Tuning an antibody against a LuxR family regulator

The target is a LuxR family transcriptional regulator from Rubrobacter taiwanensis, possibly a single domain, with residues written unprefixed: MSTEQALEYALSEEEPPPPPEPRRAPDYLTRREREVATLAAQGFTNHRIAAELSISEYTVANHLRSILKKLGLRSRAQIPSRL

The starting antibody Fv, numbered sequentially along its heavy (H:) and light (L:) chains, is: VH: QVQLVQSGAEVKKPGASVKVSCKASGYNFTKHYLHWVRQAPGQGLEWMGWISPNGSETNFAQIFQGRVTLTRDTSISTAYMDLNRLKSDDTAVYYCARLGDDFENNFPLGMDVWGAGTTVTVSS VL: DIQMTQSPSSLSASVGDRVTITCQASQDIGENVNWYQQQPGKAPKLLIYDADTLHTGVPSRFSGSGSGTDFTFTISSLQPEDIGTYYCQQNYEIPTFGGGTKLEIK

Modelled complex:
């Protein structure tokens, strides 16, 4: 790293981070939430999603609640419109 | 009124088994998960396991795997927790608890109704 | 399993005080946290689910907040009947409880 590059880093580091952009749905879902949301958007039942991901239907239901809350949706049928 | 009524206190010797019952009333027994949670004297809450609404699935904390069995009898709205090979550190109050559900979306809402607890004492 | 580290383990406060209890999850669990109160000699009682949603019939002095790994439970103005032990609990996967916070009234 050259002296000019070090100075540019220092100047850029003093620049306040830009305000966070509104997160897009795929970007702020956890990895597991994205997997569940993708399968739900394809019309899979909780039972099938659980089998595909090797988790319980209990866990699938918890993830769907979080997904709908993060996406601002009232039902899983709306998930395809926000992916 | 939604209630979970548990069986009475038990005194057991090490190596024995115990079966605690949890009778539900005032709601549709077949629509809710039931959880079992225990609390040793002076200690915090320890989750043991759940049984699914239709009884087809169970899940357990690792330390109880192989020792606990959860069942339910929908004809009498009653769930059971069987714990075998009892040890003195299994002395605790054992609770059953209903998982609340958002009927419209079938989402879990926390353990919203609890039994009063069943004291199990394991002593030599 | 997801560990829930609850603090403090105990506290003592006066009627009218603002009380804050925290829980930290060992991984990102979104908003999948519930809060329970256990008064002495009684079964636990659900106060808050989904991090910030008050259960039906729970007084508005109780509140919750947080997302990801850091969660806060607050009593805005402590009342004598709020004595007891408070537990956080995650339901992102296999449920686990925090160690509890014993709240005493001075």
């Amino acid at each position: 790293m050259s002296t000019e590059q070090a100075l540019e880093y220092a100047l850029s580091e003093e620049e306040p981070p830009p305000p966070p952009e509104p997160r897009r749905a795929p970007d702020y879902l956890t990895r597991r939430e994205r997997e569940v949301a993708t399968l739900a958007a394809q019309g899979f039942t909780n039972h099938r999603i659980a089998a595909e991901l090797s988790i319980s239907e209990y866990t699938v239901a918890n993830h769907l609640r979080s997904i709908l809350k993060k996406l601002g949706l009232r039902s899983r049928a709306q998930i395809p419109s926000r992916l | 009124q939604v209630q979970l009524v548990q069986s009475g206190a038990e005194v057991k010797k090490p190596g024995a088994s115990v079966k605690v019952s949890c009778k539900a009333s005032g709601y549709n027994f077949t629509k809710h998960y039931l959880h079992w949670v225990r609390q040793a004297p002076g200690q915090g809450l320890e989750w043991m396991g759940w049984i699914s609404p239709n009884g087809s699935e169970t899940n357990f904390a690792q330390i109880f795997q192989g020792r606990v069995t959860l069942t339910r009898d929908t004809s009498i709205s009653t769930a059971y927790m069987d714990l075998n090979r009892l040890k003195s550190d299994d002395t605790a109050v054992y609770y059953c608890a209903r998982l609340g559900d958002d009927f419209e979306n079938n989402f879990p809402l926390g353990m919203d109704v609890w039994g009063a607890g069943t004291t199990v004492t394991v002593s030599s | 399993d997801i560990q829930m580290t609850q603090s403090p383990s105990s506290l003592s406060a006066s009627v009218g005080d603002r009380v804050t209890i925290t829980c930290q999850a060992s991984q990102d669990i979104g908003e999948n946290v519930n809060w329970y109160q256990q008064q002495p000699g009684k079964a636990p009682k659900l106060l808050i689910y989904d991090a910030d949603t008050l259960h039906t019939g729970v007084p508005s002095r109780f509140s919750g907040s947080g997302s990801g790994t850091d969660f806060t439970f607050t009593i805005s103005s402590l009342q004598p009947e709020d004595i007891g032990t408070y537990y956080c609990q995650q339901n992102y996967e296999i449920p686990t409880f925090g160690g509890g916070t014993k709240l005493e009234i001075k």

All structures and binding effects described here are computed, not measured.

Q: What do the CDR-H3 mutations H:N105->R/H:F107->L do?

A: Computed binding goes up, and this becomes the reference. H:F107 rests against L64, R65 and L68 on a target helix, while the smaller leucine keeps only R65. H:R105, like the asparagine, just grazes R74. These contacts do not explain the gain, and neither mutation can be credited alone.

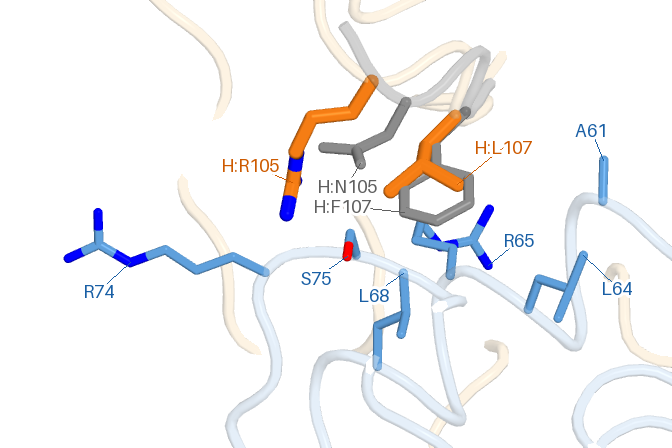
H:N105->R/H:F107->L near R65, L68 and R74, with old side chains gray, new ones orange and target residues blue. Each close-up shows one of several predicted models, with close polar atoms joined by dashes; the text follows the consensus of the predictions, so the two can differ.

Q: How does L:N32->L fare in CDR-L1?

A: It is predicted to be harmless, and the reference stays. Hydrogen bonds to E33 and R65 give way to packing against N62 and S66, while H:H35 and L:N91 gain hydrogen bonds to Y58. The exchange appears roughly even.

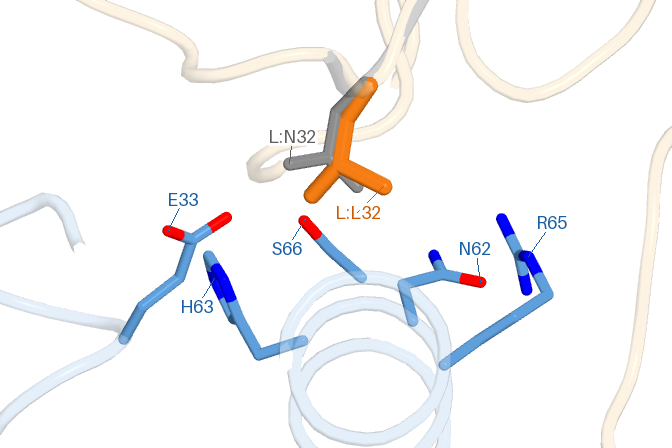
L:N32->L with E33, N62, R65 and S66.

Q: What about L:G30->R/L:E93->Y, in CDR-L1 and CDR-L3?

A: The pair is expected to reduce affinity sharply and is dropped. Originally, L:G30 skims T30, E33 and K70, and L:E93 skims T59. The variant cannot be placed reliably, so crowding by the larger side chains is only a possibility.

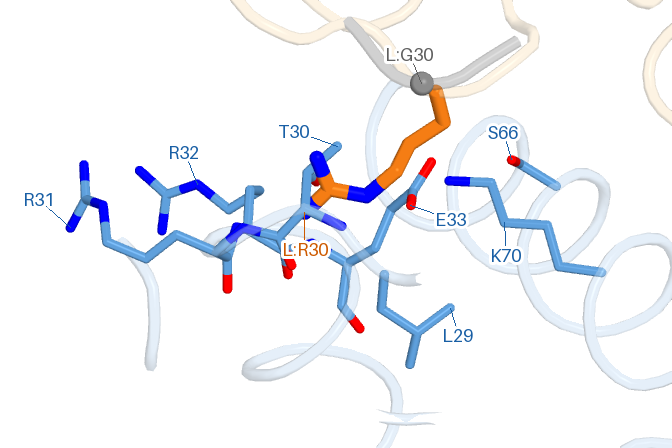
L:G30->R laid onto the earlier pose, beside T30, E33 and K70.

Q: What happens with H:L107->I in CDR-H3?

A: Computed binding goes down, so leucine stays. Both isomers lie against R65, leaving the loss unexplained by contacts. Isoleucine branches closer to the backbone, which may suit this loop less well.

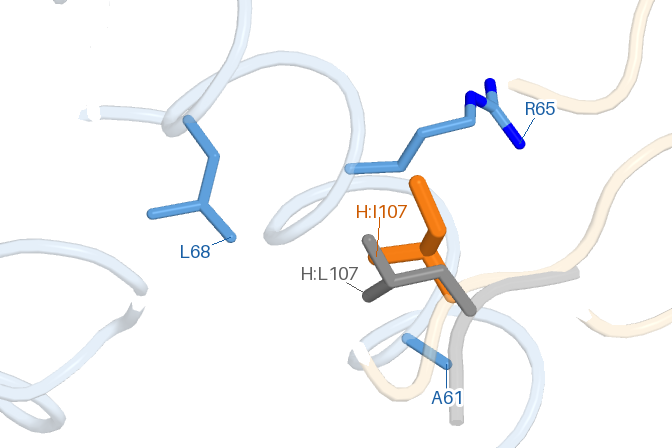
H:L107->I with A61, R65 and L68.

Q: What comes of L:D50->S/L:P95->T, in CDR-L2 and CDR-L3?

A: Predicted binding holds steady, and the reference stands. Serine keeps the backbone hydrogen bond to K69 but gives up the salt bridge and packing with R65. Threonine loses proline's contact with Y58. A new salt bridge between L:E93 and R32 may compensate.

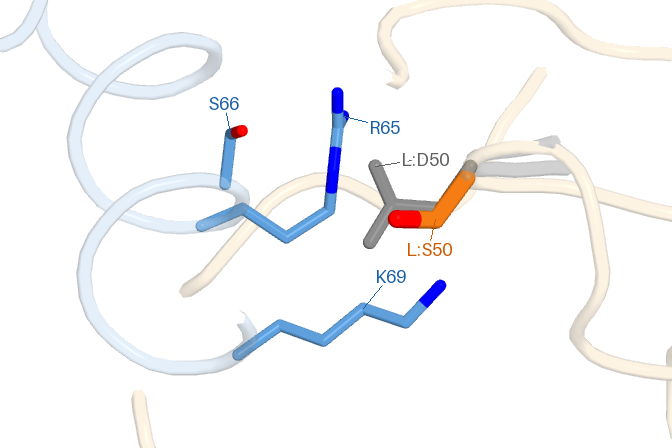
L:D50->S with R65, S66 and K69.

Q: How does the CDR-H1 mutation H:Y33->R turn out?

A: The variant is a far poorer predicted binder and is discarded. H:Y33 lies against Y58 and hydrogen-bonds to its backbone, whereas the arginine variant has no dependable pose. A flexible, charged side chain probably cannot replace the ring's fit.

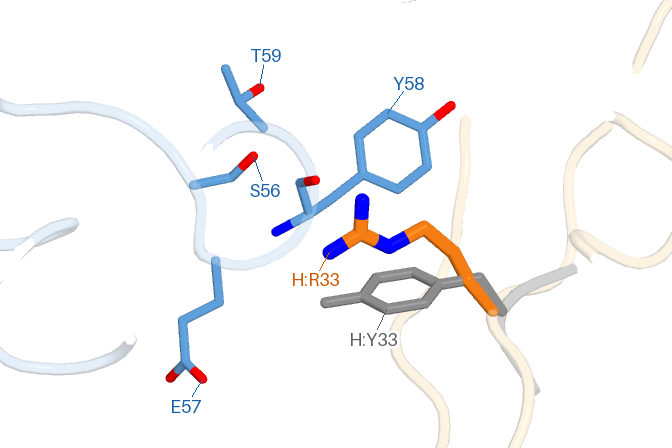
H:Y33->R laid onto the earlier pose, beside E57, Y58 and T59.

Q: And H:W50->Y/L:E31->A, in CDR-H2 and CDR-L1?

A: Expected affinity is about the same, so neither is kept. Tyrosine preserves the contact with Y58 and hydrogen-bonds to S56, where tryptophan packs. Alanine forfeits the salt bridge to K69, perhaps offset by new packing of H:R105 on R74 and L:D28 on T30.

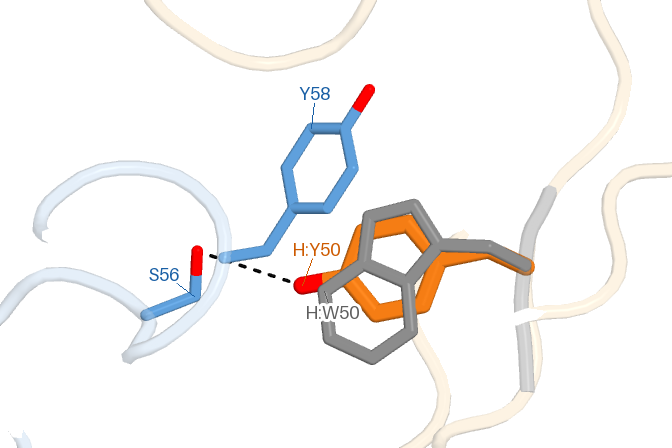
H:W50->Y with S56 and Y58, the old binder laid onto the new pose.

Q: What is the effect of L:G30->A in CDR-L1?

A: It is predicted to be harmful, and glycine remains. Alanine brushes the same T30, E33 and K70, plus S66, which reveals no clear cause. With round 3, this suggests the loop needs glycine's small size or backbone freedom.

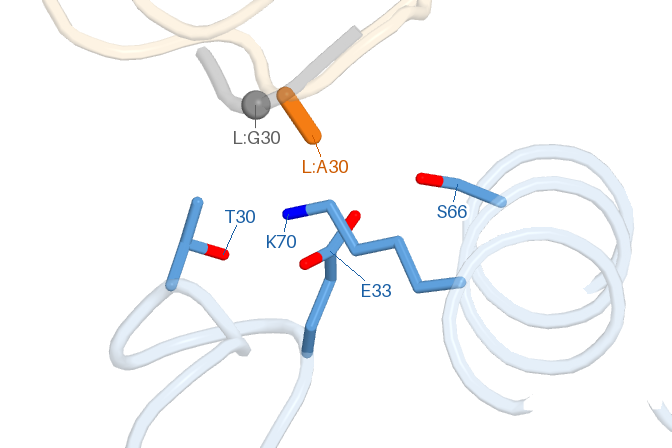
L:G30->A with T30, E33, S66 and K70.

Q: Does L:D28->N, also in CDR-L1, change anything?

A: Computed binding hardly moves, and the reference is unchanged. Either residue only grazes T30, so the negative charge seems dispensable. Elsewhere, H:R105 gains a hydrogen bond to the L73 backbone.

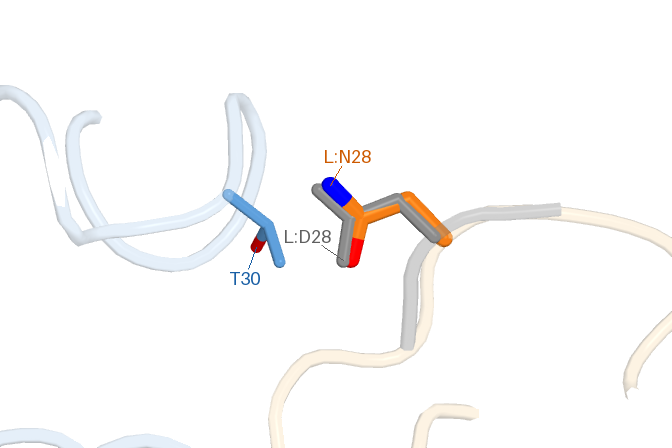
L:D28->N beside T30.

Q: Where does H:E57->D/L:D28->Y lead, in CDR-H2 and CDR-L1?

A: Computed binding falls steeply, and the pair is set aside. The original residues make only glancing contact, H:E57 with the target's like-charged E57 and L:D28 with T30. Without a trustworthy pose for the variant, neither mutation can be singled out.

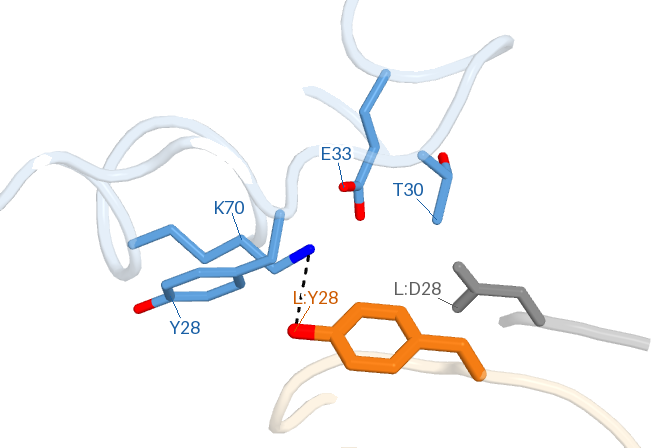
L:D28->Y with the target's Y28, T30, E33 and K70.

Q: What does H:L107->F/L:N91->I do in the two CDR3 loops?

A: It gives a poorer predicted binder and is not adopted. Phenylalanine regains L64 and L68, but neighboring H:P108 loses A61 and N62. Isoleucine retains only the backbone hydrogen bond to N62, shedding asparagine's other hydrogen bond and its packing. H:Y33 also loses its bond to Y58. These central losses may outweigh new peripheral contacts with T30, E33 and K70.

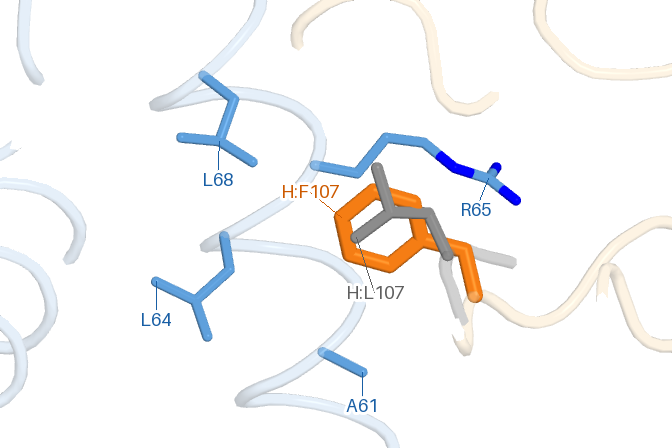
H:L107->F with A61, L64, R65 and L68.

Q: How about L:D28->Q/L:D50->W, in CDR-L1 and CDR-L2?

A: They are expected to reduce affinity and are left behind. Glutamine drifts off T30. Tryptophan rests on S66, abandoning aspartate's links to R65 and K69, while H:P108 and L:N32 lose their hydrogen bonds to R65. The bulky ring may disrupt this cluster, though it is not tested alone.

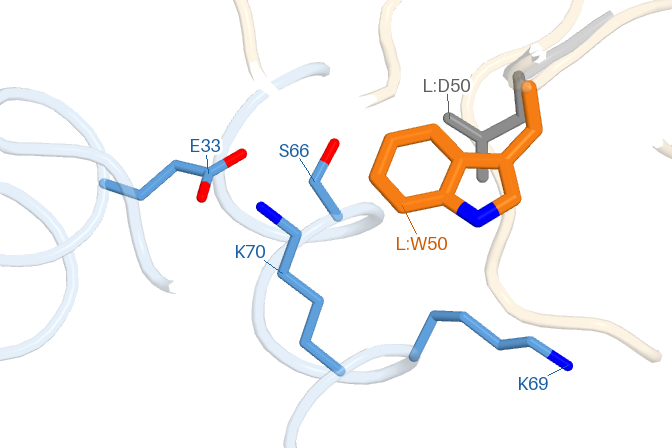
L:D50->W with S66, K69 and K70, the old binder laid onto the new pose.

Q: What follows from L:I29->N/L:Y92->I, in CDR-L1 and CDR-L3?

A: The pair is predicted to be harmless, and the reference holds. Position L:29 loses its faint touch on T30. L:I92 trades tyrosine's packing and hydrogen bonds with T30 and H63 for a backbone bond to N62, and L:N91 moves its side-chain bond from N62 to Y58. That rearrangement may cover the losses.

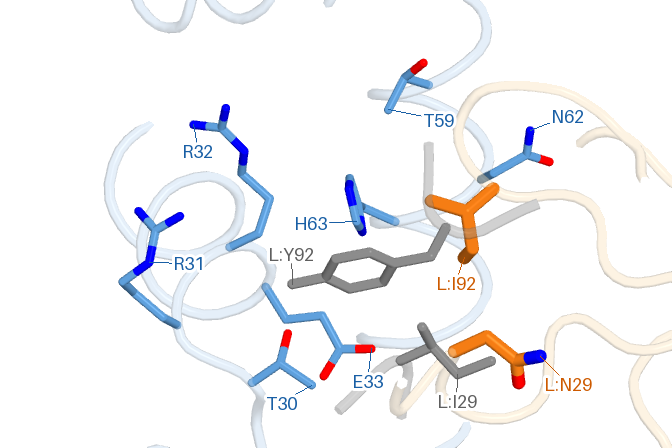
L:I29->N/L:Y92->I with T30, N62 and H63.

Q: How do L:N32->I/L:D50->L perform in CDR-L1 and CDR-L2?

A: Together they are expected to enhance affinity, and both enter the reference. Polar links to E33, R65 and K69 are replaced by packing: isoleucine against N62, H63 and S66, and leucine against R65, S66 and K69. H:H35 and L:N91 gain hydrogen bonds to Y58, though H:P108 loses one to R65 and L:N91 one to N62.

Arginine and lysine have long hydrocarbon stems, so even this polar helix can accommodate aliphatic partners. Since leucine at L:32 alone is neutral in round 2, the benefit may require isoleucine there, leucine at L:50, or both.

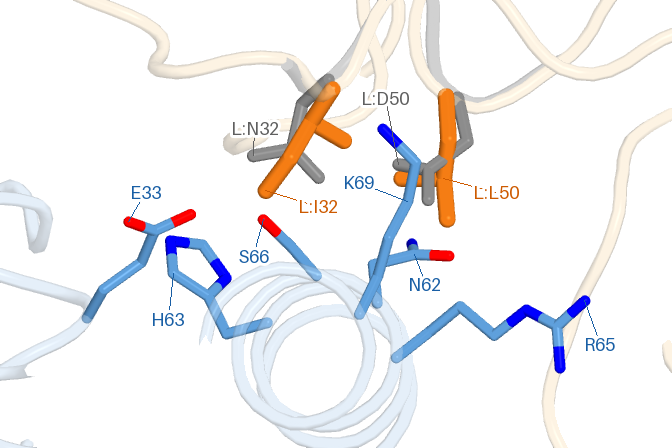
L:N32->I/L:D50->L with N62, H63, R65, S66 and K69.

Q: What results from L:D28->Y/L:Y92->V, in CDR-L1 and CDR-L3?

A: Computed binding drops markedly, so both are rejected. The new tyrosine settles on T30, valine exchanges the old contacts with T30 and H63 for a backbone hydrogen bond to T59, and the pose shifts. L:D28->Y also features in round 10's steep fall, making it a suspect, but it is never isolated.

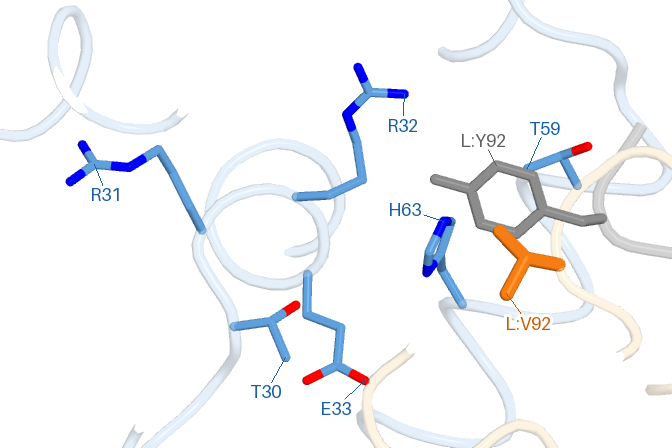
L:Y92->V with T30, T59 and H63.

Q: What does H:L99->D do in CDR-H3?

A: It is predicted to be helpful and joins the reference. Leucine simply packs against Y58, while aspartate keeps that contact and adds a hydrogen bond. A carboxylate is a good acceptor for a tyrosine hydroxyl, which plausibly explains the gain.

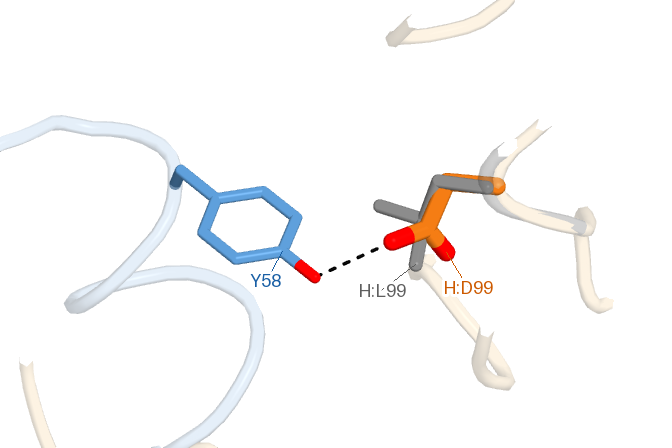
H:L99->D beside Y58.

The best design carries H:L99->D/H:N105->R/H:F107->L/L:N32->I/L:D50->L and is a far better predicted binder than the start, with a confidently modelled interface: VH: QVQLVQSGAEVKKPGASVKVSCKASGYNFTKHYLHWVRQAPGQGLEWMGWISPNGSETNFAQIFQGRVTLTRDTSISTAYMDLNRLKSDDTAVYYCARDGDDFERNLPLGMDVWGAGTTVTVSS VL: DIQMTQSPSSLSASVGDRVTITCQASQDIGEIVNWYQQQPGKAPKLLIYLADTLHTGVPSRFSGSGSGTDFTFTISSLQPEDIGTYYCQQNYEIPTFGGGTKLEIK

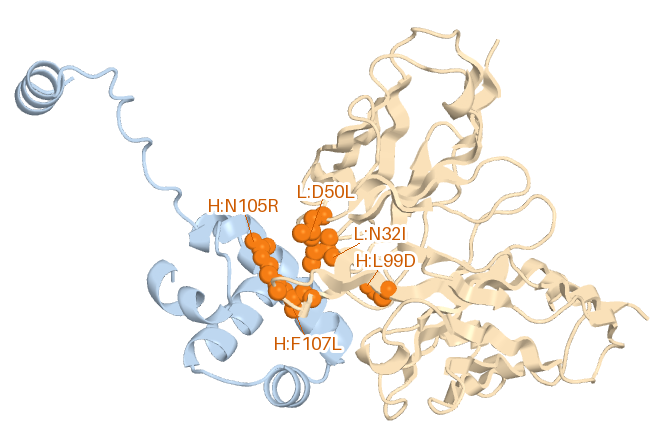
The final complex, with the target pale blue, the binder pale orange and side chains that differ from the start as orange spheres.

Q: What does this target want from a binder?

A: The predictions favor surrounding Y58 with aromatic side chains, H:Y33 and H:W50, and hydrogen-bonding partners, H:H35, H:D99 and L:N91. Along the helix from A61 to K69, they favor medium-sized aliphatic residues: H:L107, L:I32 and L:L50, with the H:P108 and H:L109 backbones holding R65. At the edges, L:E31 and L:D52 pair with K69, H:R105 reaches L68 and the L73 backbone, and L:Y92 covers T30 and H63, although L:E31 and L:Y92 appear replaceable in some combinations.

The predictions argue against arginine at H:33, isoleucine at H:107 and replacing the glycine at L:30. Tyrosine at L:28, tryptophan at L:50 and isoleucine at L:91 also look unfavorable, with less certainty because each is tested only alongside another mutation.